# Mutating a nanobody against a Ryr domain protein

The target was a ryanodine receptor Ryr domain-containing protein from Maricaulaceae.

Target sequence: MRGQKIWRRSKLTEPGIDQNRLLLIAHVCHEAMRAYRAALGEDELPPWDEAEPWQVESTLAAVRFRMAHPDAPPGVQHEQWMEEKRASGWRHGAVRDNARKMHPMMMPFNDLPDTEKRKDVLIQKVVDAFLEDV

Starting nanobody, numbered sequentially along the chain: QVQLVESGGGLVQAGGSLRLSCAASGRTFEILRMGWFRQAPGKERDIVAAIYVIDDFKYYADSVKGRFTISRDNAKNTVYLQMNSLKPEDTAVYYCNAKTLLDSILRLRSSWGQGTQVTVSS

Predicted structure:
């Protein structure tokens, strides 16, 4: 019975996960996204050292998600984000409206514009580069 | 490290069913994801299905959705692939794979079983 409880828990949920390494990955992800958005002519993200706490936590959540789902296809995190938003009463709207809970990206991943799909893939590729097979 | 032992392959008629098993032993605490891959002659090894330990999220390749079911039995450290409505194109060597976290969140390793042959005759 010893291995039963061990297999139910992931090492990712244990104390002692290297939080500095996690923050490093999140920092690189943030700056990669910042550079990509700039290349697209979109609104510039602040530098990592000036990012709002919610931006930092959002990036960390994305990094942790990818680490927990190695080799998952692109779009898994987007689909889970949509389920969370839908459960909170959000729906699709052509223009973002937080008061009415409408978001233009509330659509299946494969229906997103290519530039938006690539943002998801960018994060995955950066995280994967740190998760080198030993 | 993690060791994987597969079983349940064989010869079956089209439309039939098989259940593959993969028993994991060793440092199973480090497993993030168990999965099944397959390789047909002359083709690359492709993912078939995966189950993620942290949230039980399950992934299926489009070619097997609705026909194959991945599940796990934590008491036995075993993952199963129930394969129903089998087709000749499902013929392949099926491999169990564990993706593990070696010493921190940041280094991963794949461990592979030896493979089990599944042959679907028309």
């Amino acid at each position: 019975m010893r291995g039963q409880k061990i297999w139910r828990r992931s090492k990712l949920t244990e104390p002692g996960i290297d939080q500095n390494r996690l923050l490093l990955i999140a920092h690189v992800c943030h700056e990669a996204m910042r550079a990509y958005r700039a290349a697209l002519g979109e609104d510039e993200l602040p530098p990592w050292d000036e990012a709002e706490p919610w931006q930092v936590e959002s990036t960390l959540a994305a990094v942790r998600f990818r680490m927990a789902h190695p080799d998952a296809p692109p779009g898994v995190q987007h689909e889970q984000w949509m389920e969370e938003k839908r459960a909170s009463g959000w729906r699709h709207g052509a223009v973002r409206d937080n008061a009415r809970k409408m978001h233009p990206m509330m659509m299946p991943f494969n229906d997103l514009p290519d530039t938006e799909k690539r943002k998801d893939v960018l994060i995955q590729k950066v995280v994967d580069a740190f998760l080198e097979d030993v | 490290q993690v060791q994987l032992v597969e079983s349940g392959g064989g010869l079956v008629q089209a439309g039939g069913s098989l259940r593959l098993s993969c028993a994991a032993s060793g440092r199973t605490f480090e497993i993030l994801r168990m999965g099944w891959f397959r390789q047909a002659p002359g083709k690359e090894r492709d993912i078939v299905a995966a189950i993620y330990v942290i949230d039980d999220f399950k992934y299926y390749a489009d070619s097997v959705k609705g026909r194959f079911t991945i599940s796990r039995d934590n008491a036995k450290n075993t993952v199963y692939l129930q394969m129903n409505s089998l087709k000749p194109e499902d013929t392949a060597v099926y491999y169990c794979n564990a993706k593990t976290l070696l010493d921190s969140i940041l280094r991963l390793r794949s461990s592979w079983g030896q493979g089990t042959q599944v042959t679907v005759s028309s």

Every structure and every effect on binding described here came from computation, not from an experiment.

1. The first variant combined Tyr52Ile in CDR2 with Leu106Glu in CDR3. Tyr52 lay against the target's His69, Pro70 and Ala72, hydrogen bonding to the backbone of Pro70 and Ala72, while Leu106 rested on target Arg21 and Met67. The modeling suggested that the pair greatly loosened binding versus the starting design, which remained the parent. The variant could not be placed reliably on the target. Losing the tyrosine's hydrogen bonds or putting a charge beside the methionine could each have been responsible.

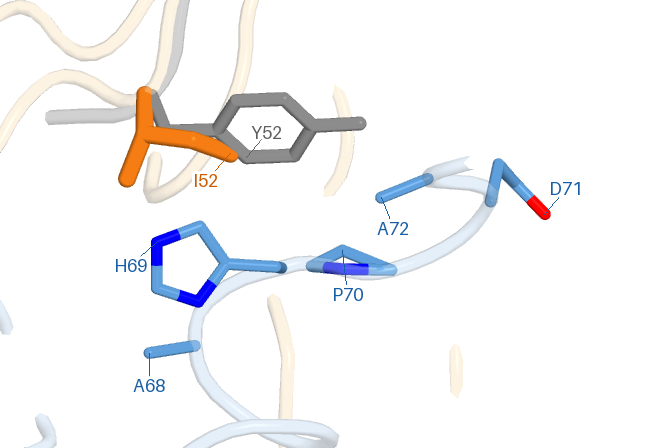
Tyr52Ile laid onto the parent's pose, with the old side chain gray, the new one orange and target residues Ala68 to Ala72 blue. The close-ups each come from a single predicted structure, whose polar contacts are dashed; the text follows the consensus of the predictions, so the two can differ.

2. Asp55Lys reversed the charge of a CDR2 residue that touched and hydrogen bonded to target His69. Introduced into this binder, it was a large predicted setback for binding and was dropped. No trustworthy complex emerged, but a long, positive lysine cannot accept a hydrogen bond as aspartate does, which may explain the loss.

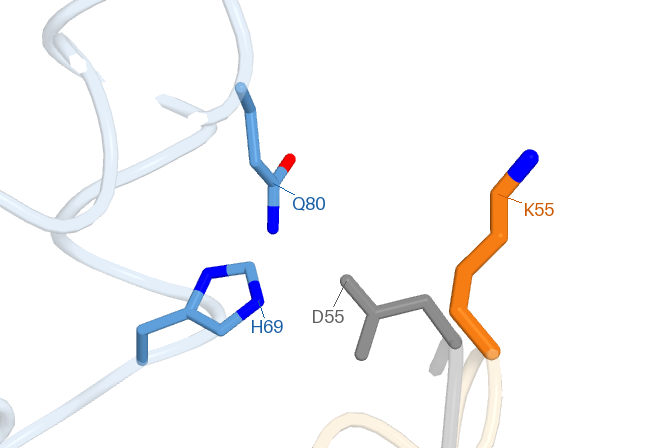
Asp55Lys overlaid on the parent's pose, with target His69 and Gln80.

3. Ile31Gln came together with Arg109Asn. In CDR1, Ile31 sat against target Trp7, and in CDR3, Arg109 only grazed target Asp133 and Val134. Binding-wise, the variant was predicted to be severely impaired, so the parent stayed. Its binding geometry was uncertain. A polar amide may have been a poor partner for the tryptophan, although neither mutation was tested alone.

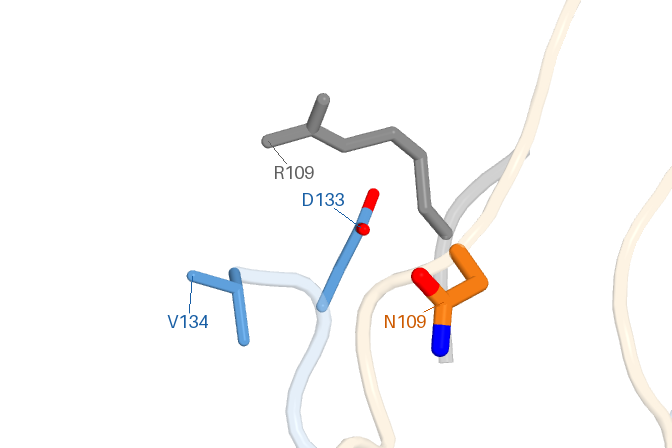
Arg109Asn overlaid on the parent's pose, with target Asp133 and Val134.

4. The next pair was Ile54Glu and Arg107Lys. Ile54 in CDR2 contacted target Ala68, while Arg107 in CDR3 brushed target Glu132 and Val134. Predicted binding after these mutations was stronger, and the variant became the parent. Glu54 kept the Ala68 contact, and Lys107 settled against Glu132 and Val134, forming a salt bridge with the glutamate. Meanwhile, the binder's Glu30 lost its salt bridge to target Lys11, and its Leu101 lost contact with the same residue. The new charge pair plausibly helped, but its share could not be separated from that of Glu54.

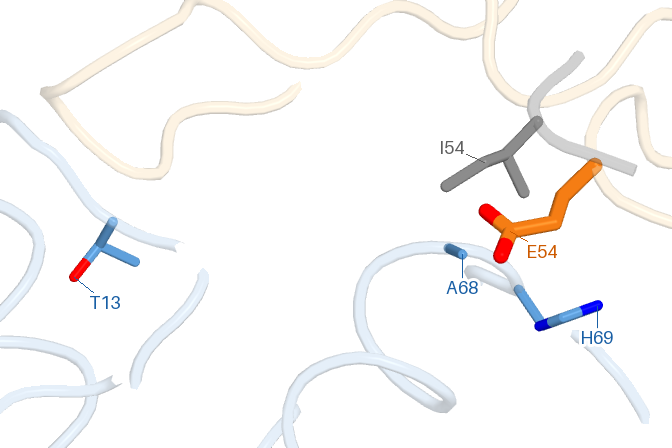
Ile54Glu with target Thr13, Ala68 and His69.

5. Arg109His replaced an arginine that now made only glancing contact with target Val134. The modeled complex suggested that the mutation did not appreciably change binding versus the parent, and it was not kept. Histidine sat more closely against Val134, but contact with the last residue of the target chain apparently added little.

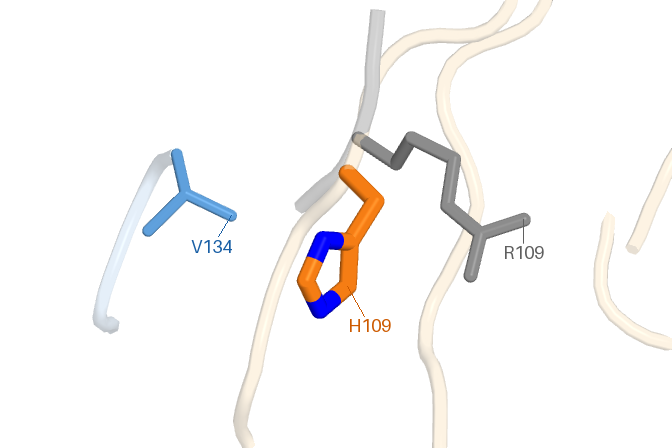
Arg109His with target Val134.

6. Leu108Trp enlarged a CDR3 residue that touched target Pro70, Leu131 and Asp133 and shared a backbone hydrogen bond with Val134. In this binder it was a predicted improvement for binding, and it was carried forward. Tryptophan reached across target Met67, Pro70, Asp128, Leu131 and Glu132 and hydrogen bonded to the Met67 backbone, while its own backbone paired with that of Leu131. The binder's Lys107 also gained a hydrogen bond to the target's Glu132 backbone, and binder Met34 and Val79 picked up contact with target Trp7. The large indole probably helped by spanning the ends of two target helices, offering both a broad nonpolar face and an NH donor.

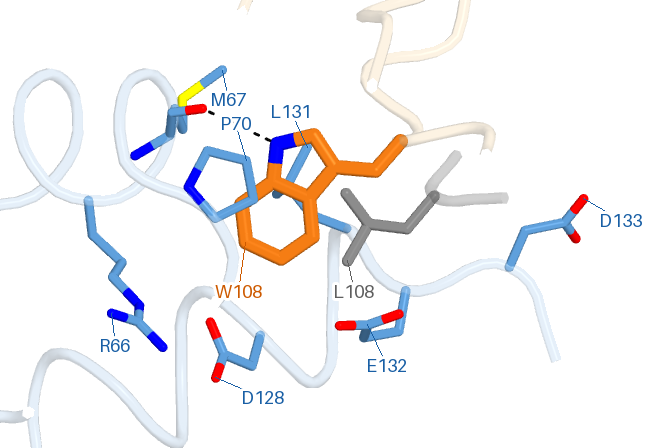
Leu108Trp with target residues including Met67, Pro70, Asp128, Leu131 and Glu132.

7. Arg109Lys shortened a side chain that, in the new parent, lay against target Asp133 and formed a salt bridge with it. In terms of computed binding, the variant was essentially unchanged, and arginine stayed. Lysine held no lasting contact with the target, which suggested that this salt bridge was worth little, as is common for charge pairs exposed to water.

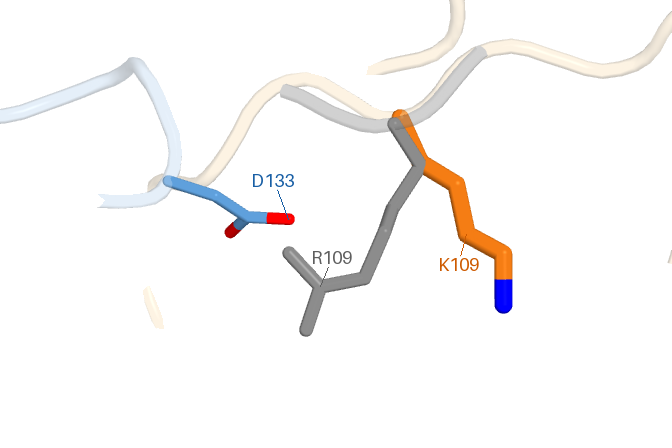
Arg109Lys with target Asp133.

8. Trp108Gly removed the side chain that stretched from target Met67 and Pro70 to Asp128, Leu131 and Glu132. Modeled binding after this mutation was far weaker, so tryptophan was retained. There was no dependable placement of the variant to inspect. Glycine presumably left that surface uncovered and may also have made CDR3 more flexible.

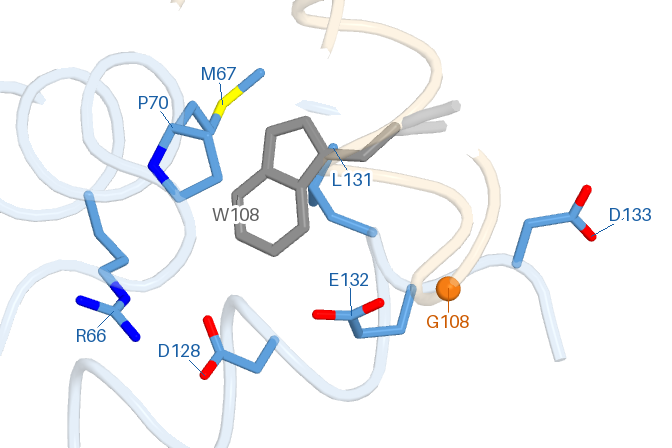
Trp108Gly overlaid on the parent's pose, with target residues including Met67, Pro70 and Leu131.

9. Arg33Lys was paired with Tyr59Leu. Arg33 in CDR1 formed a salt bridge with target Asp71, and Tyr59 in CDR2 leaned on target Pro73. The modeling suggested much looser binding than the parent's, and both were discarded. The complex was too uncertain to read contacts from. Lysine keeps the charge but lacks arginine's reach and hydrogen bonding geometry, and leucine lacks the aromatic face that suits proline, so either could have mattered.

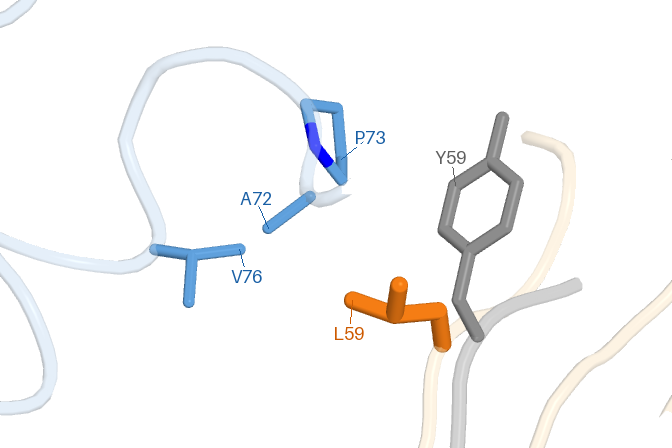
Tyr59Leu with target Ala72, Pro73 and Val76.

10. Phe29Ser and Asp103Arg altered CDR1 and CDR3. By this stage Phe29 only skimmed target Arg8 and Lys11, while Asp103 touched target Ile17. Introduced together, they were a predicted improvement for binding, and this variant became the parent. Ser29 had no persistent target contact. Arg103 stayed on Ile17 and added a backbone-to-backbone hydrogen bond with target Asp18, while the binder's Met34, Val53 and Arg72 came away from target Trp7. The new bond, or replacing a negative charge near Asp18, may have contributed, though neither mutation was isolated.

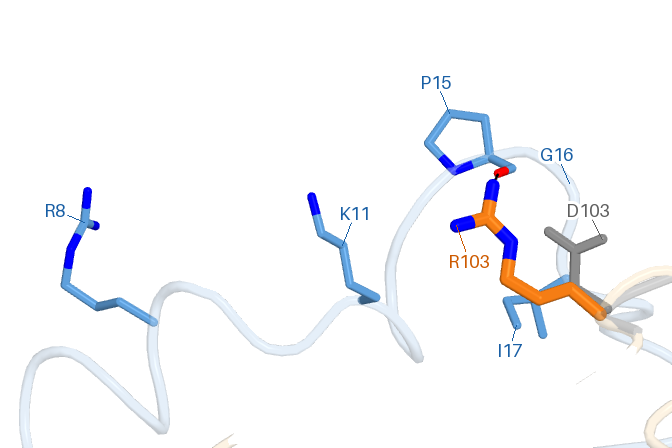
Asp103Arg with target Arg8, Lys11, Pro15, Gly16 and Ile17.

11. Glu54Met and Lys107Ile exchanged charged side chains for nonpolar ones. Glu54 touched target Ser10 and Ala68. Lys107 contacted target Leu131, hydrogen bonded to the backbone of Phe130 and Glu132, and sat near the like charge of Arg21. For predicted binding, the variant was about level with the parent and was not adopted. Met54 reached target Arg8, Leu12 and Ala68, and Ile107 met Leu131 and Asp133. Added packing and relief of charge repulsion may have offset the lost hydrogen bonds.

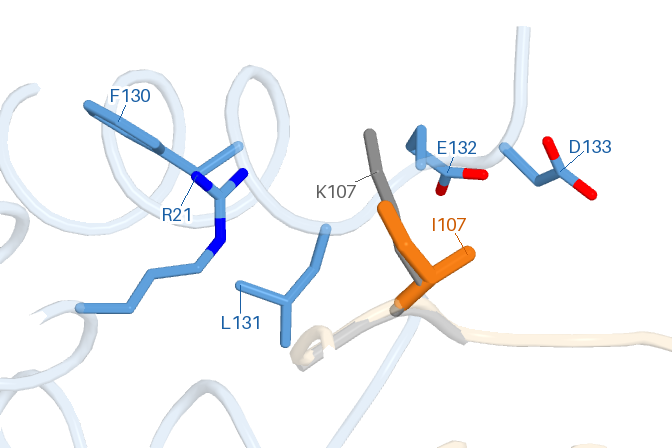
Lys107Ile with target Arg21 and Phe130 to Asp133.

12. Ser104Thr added a methyl group to a CDR3 residue that hardly reached target Gly16 and Asp18. Computed binding afterward was about the same, and serine stayed. Threonine remained just as peripheral, which probably explains the result. A salt bridge appeared between binder Arg103 and target Glu14 without evident benefit.

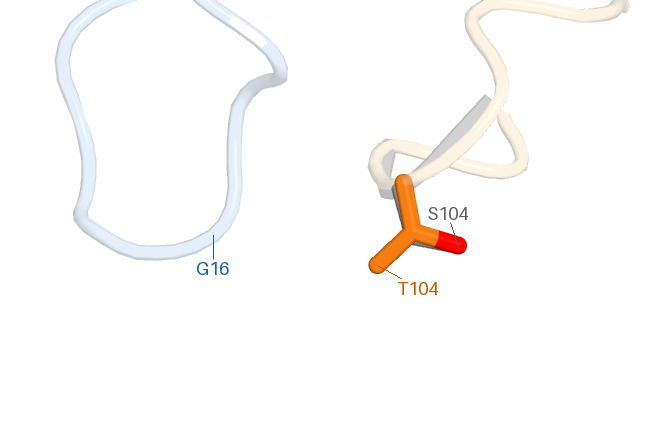
Ser104Thr with target Gly16.

13. Arg33Thr and Tyr52His both faced the target loop from His69 to Ala72, where Arg33 paired with Asp71 and Tyr52 hydrogen bonded to the backbone. The modeled complex suggested that they loosened binding versus the parent, and they were rejected. Thr33 touched target Pro70 without a salt bridge, and His52 lay on target Ala68 and His69, bonding to the Ala68 backbone instead. Binder Ile47 and Tyr59 gained contact with target Asp71, but binder Asp55 lost its hydrogen bonds to target His69 and Gln80, and binder Arg109 lost its packing against target Asp133. The rearranged contacts seemed an incomplete substitute for the original polar network.

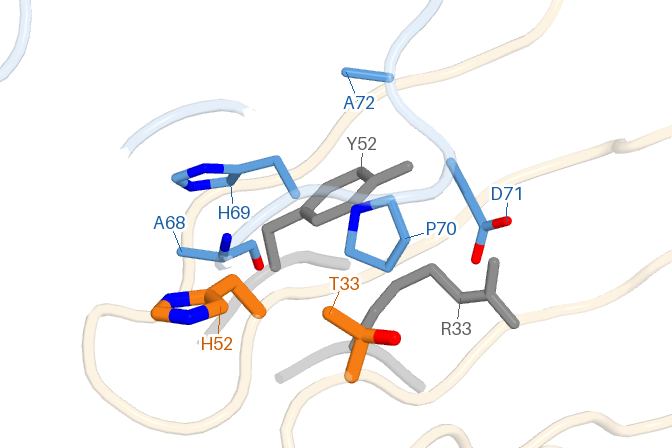
Tyr52His and Arg33Thr with target Ala68 to Ala72.

14. Phe57Ile and Trp108Ile replaced two aromatics. Phe57 in CDR2 rested on target Val76, and Trp108 covered the patch around target Met67 and Leu131. In this binder the pair was a predicted setback for binding and was not kept. Ile57 touched target Phe65, Val76 and Gln80. Ile108 contacted target Leu131 and Asp133 and made backbone hydrogen bonds with Leu131 and Val134, but no longer reached Met67, Pro70 or Asp128. Among other shifts, binder Asp55 lost its bond to target Gln80, while binder Lys99 and Arg103 gained salt bridges to target Asp133 and Glu14, respectively. The shorter reach at 108 was a likely cost, though Phe57Ile could have contributed.

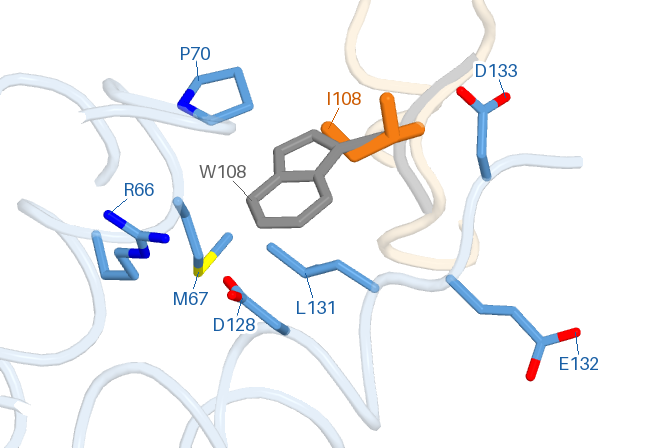
Trp108Ile with target residues including Met67, Pro70, Leu131 and Asp133.

15. Leu32Val accompanied Trp108Arg. Leu32 in CDR1 touched target Ala68 and Pro70, while Trp108 bridged target Met67 and Leu131. Binding-wise, the variant was predicted to be roughly unchanged, so the parent stood. Val32 kept only Pro70. Arg108 lay along target Pro70, Leu131 and Glu132, retained the backbone bond to Leu131 and formed salt bridges with Asp128 and Glu132. It also hydrogen bonded to the backbone of target Arg66, despite their like charges. Arginine was apparently long enough to span the same site, with charge pairing making up for the missing ring.

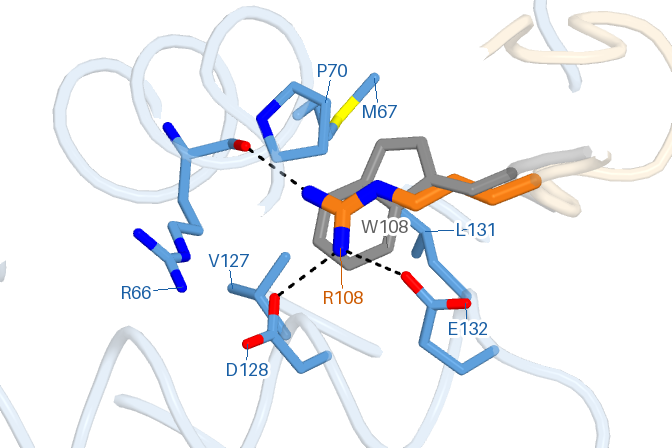
Trp108Arg with target residues including Arg66, Pro70, Asp128, Leu131 and Glu132.

16. Phe57Gln was combined with Arg109Pro. Phe57 had its nonpolar contact with target Val76, and Arg109 its salt bridge with target Asp133. Expected binding after these mutations was far weaker, and neither was retained. The modeling gave no convincing arrangement of the complex. Since histidine and lysine had been tolerated at 109, the lost bridge was an unlikely explanation. Proline may have distorted the backbone beside binder Trp108, or glutamine may have suited the valine poorly.

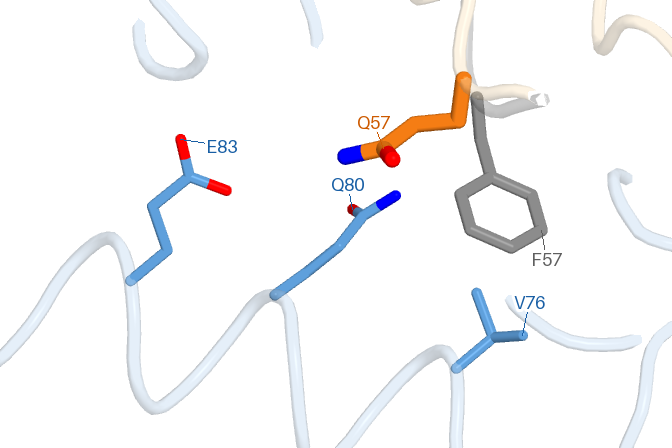
Phe57Gln overlaid on the parent's pose, with target Val76, Gln80 and Glu83.

17. Ser104Tyr put a large ring where serine had only skirted target Gly16 and Asp18. The modeled complex suggested no real change in binding versus the parent, which was kept. Tyrosine lay against Gly16, while binder Arg109 lost its packing with target Asp133. The added contact was probably too superficial to matter.

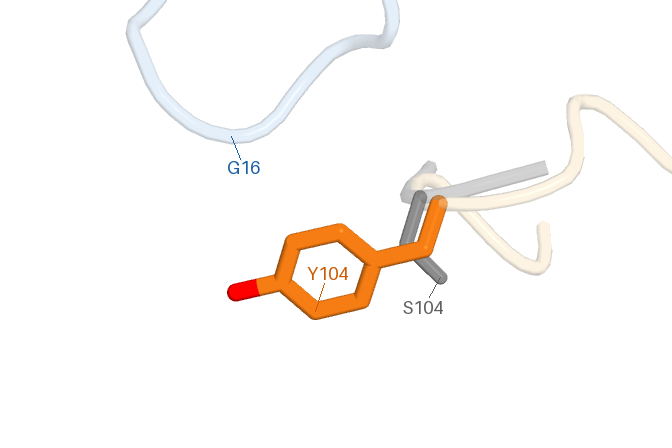
Ser104Tyr with target Gly16.

18. Ser104Lys placed a positive charge at the same position, on the fringe of target Gly16 and Asp18. Introduced into this binder, it was predicted to be about neutral for binding and was not taken forward. Lysine scarcely met either residue and formed no salt bridge with Asp18, and binder Lys107 lost its bond to the target's Glu132 backbone. The side chain at 104 likely faced mostly solvent.

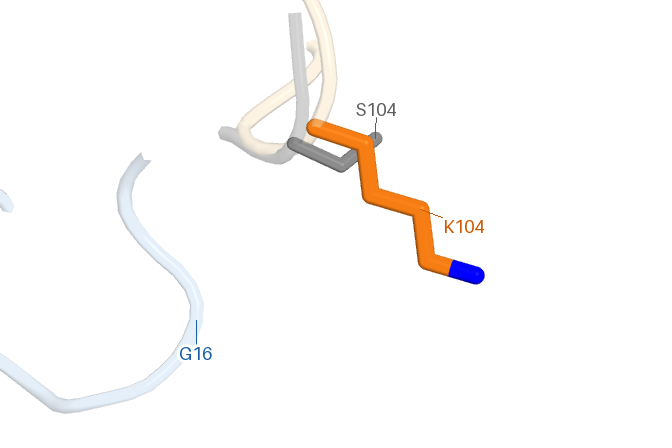
Ser104Lys with target Gly16.

The best design overall was variant 10, carrying Phe29Ser, Ile54Glu, Asp103Arg, Arg107Lys and Leu108Trp. Its predicted binding was far better than the starting design's, and its interface was modeled with confidence.

Final sequence: QVQLVESGGGLVQAGGSLRLSCAASGRTSEILRMGWFRQAPGKERDIVAAIYVEDDFKYYADSVKGRFTISRDNAKNTVYLQMNSLKPEDTAVYYCNAKTLLRSILKWRSSWGQGTQVTVSS

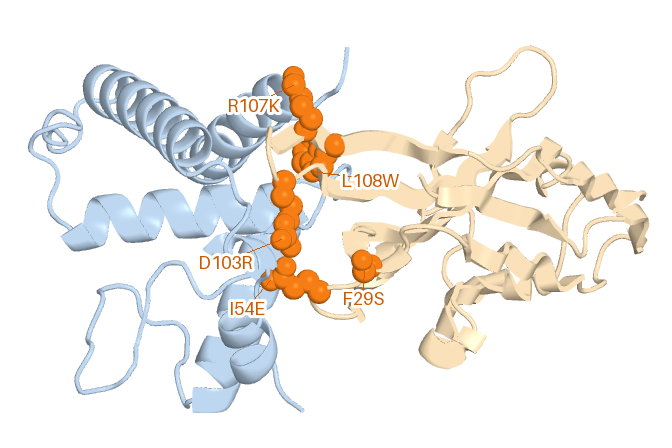
The whole final complex, with the target pale blue, the binder pale orange and side chains that differ from the start as orange spheres.

The predictions favored a long side chain at binder position 108, able to span the target from around Met67 to Leu131 and donate a hydrogen bond to its backbone. Tryptophan gave the only gain traceable to a single mutation, and arginine roughly matched it alongside Leu32Val. Glycine was strongly disfavored, and isoleucine fared worse in combination with Phe57Ile.

They also favored preserving the binder's grip on the target stretch from His69 to Gln80. The clearest case was binder Asp55, a short hydrogen bond acceptor that did not tolerate replacement by lysine. Evidence from paired mutations supported keeping binder Arg33 opposite target Asp71, Tyr52 on the target loop's backbone, aromatics at 57 and 59 against target Val76 and Pro73, and, farther along the interface, nonpolar Leu106 beside target Met67.

The binder's Ser29, Glu54, Arg103 and Lys107 arrived in favorable pairs, but none was shown to be essential, and 54 and 107 jointly accepted nonpolar replacements. Position 104 was indifferent to every residue tried. Position 109 accepted histidine or lysine, whereas asparagine and proline appeared only in strongly disfavored pairs and would be safer to avoid.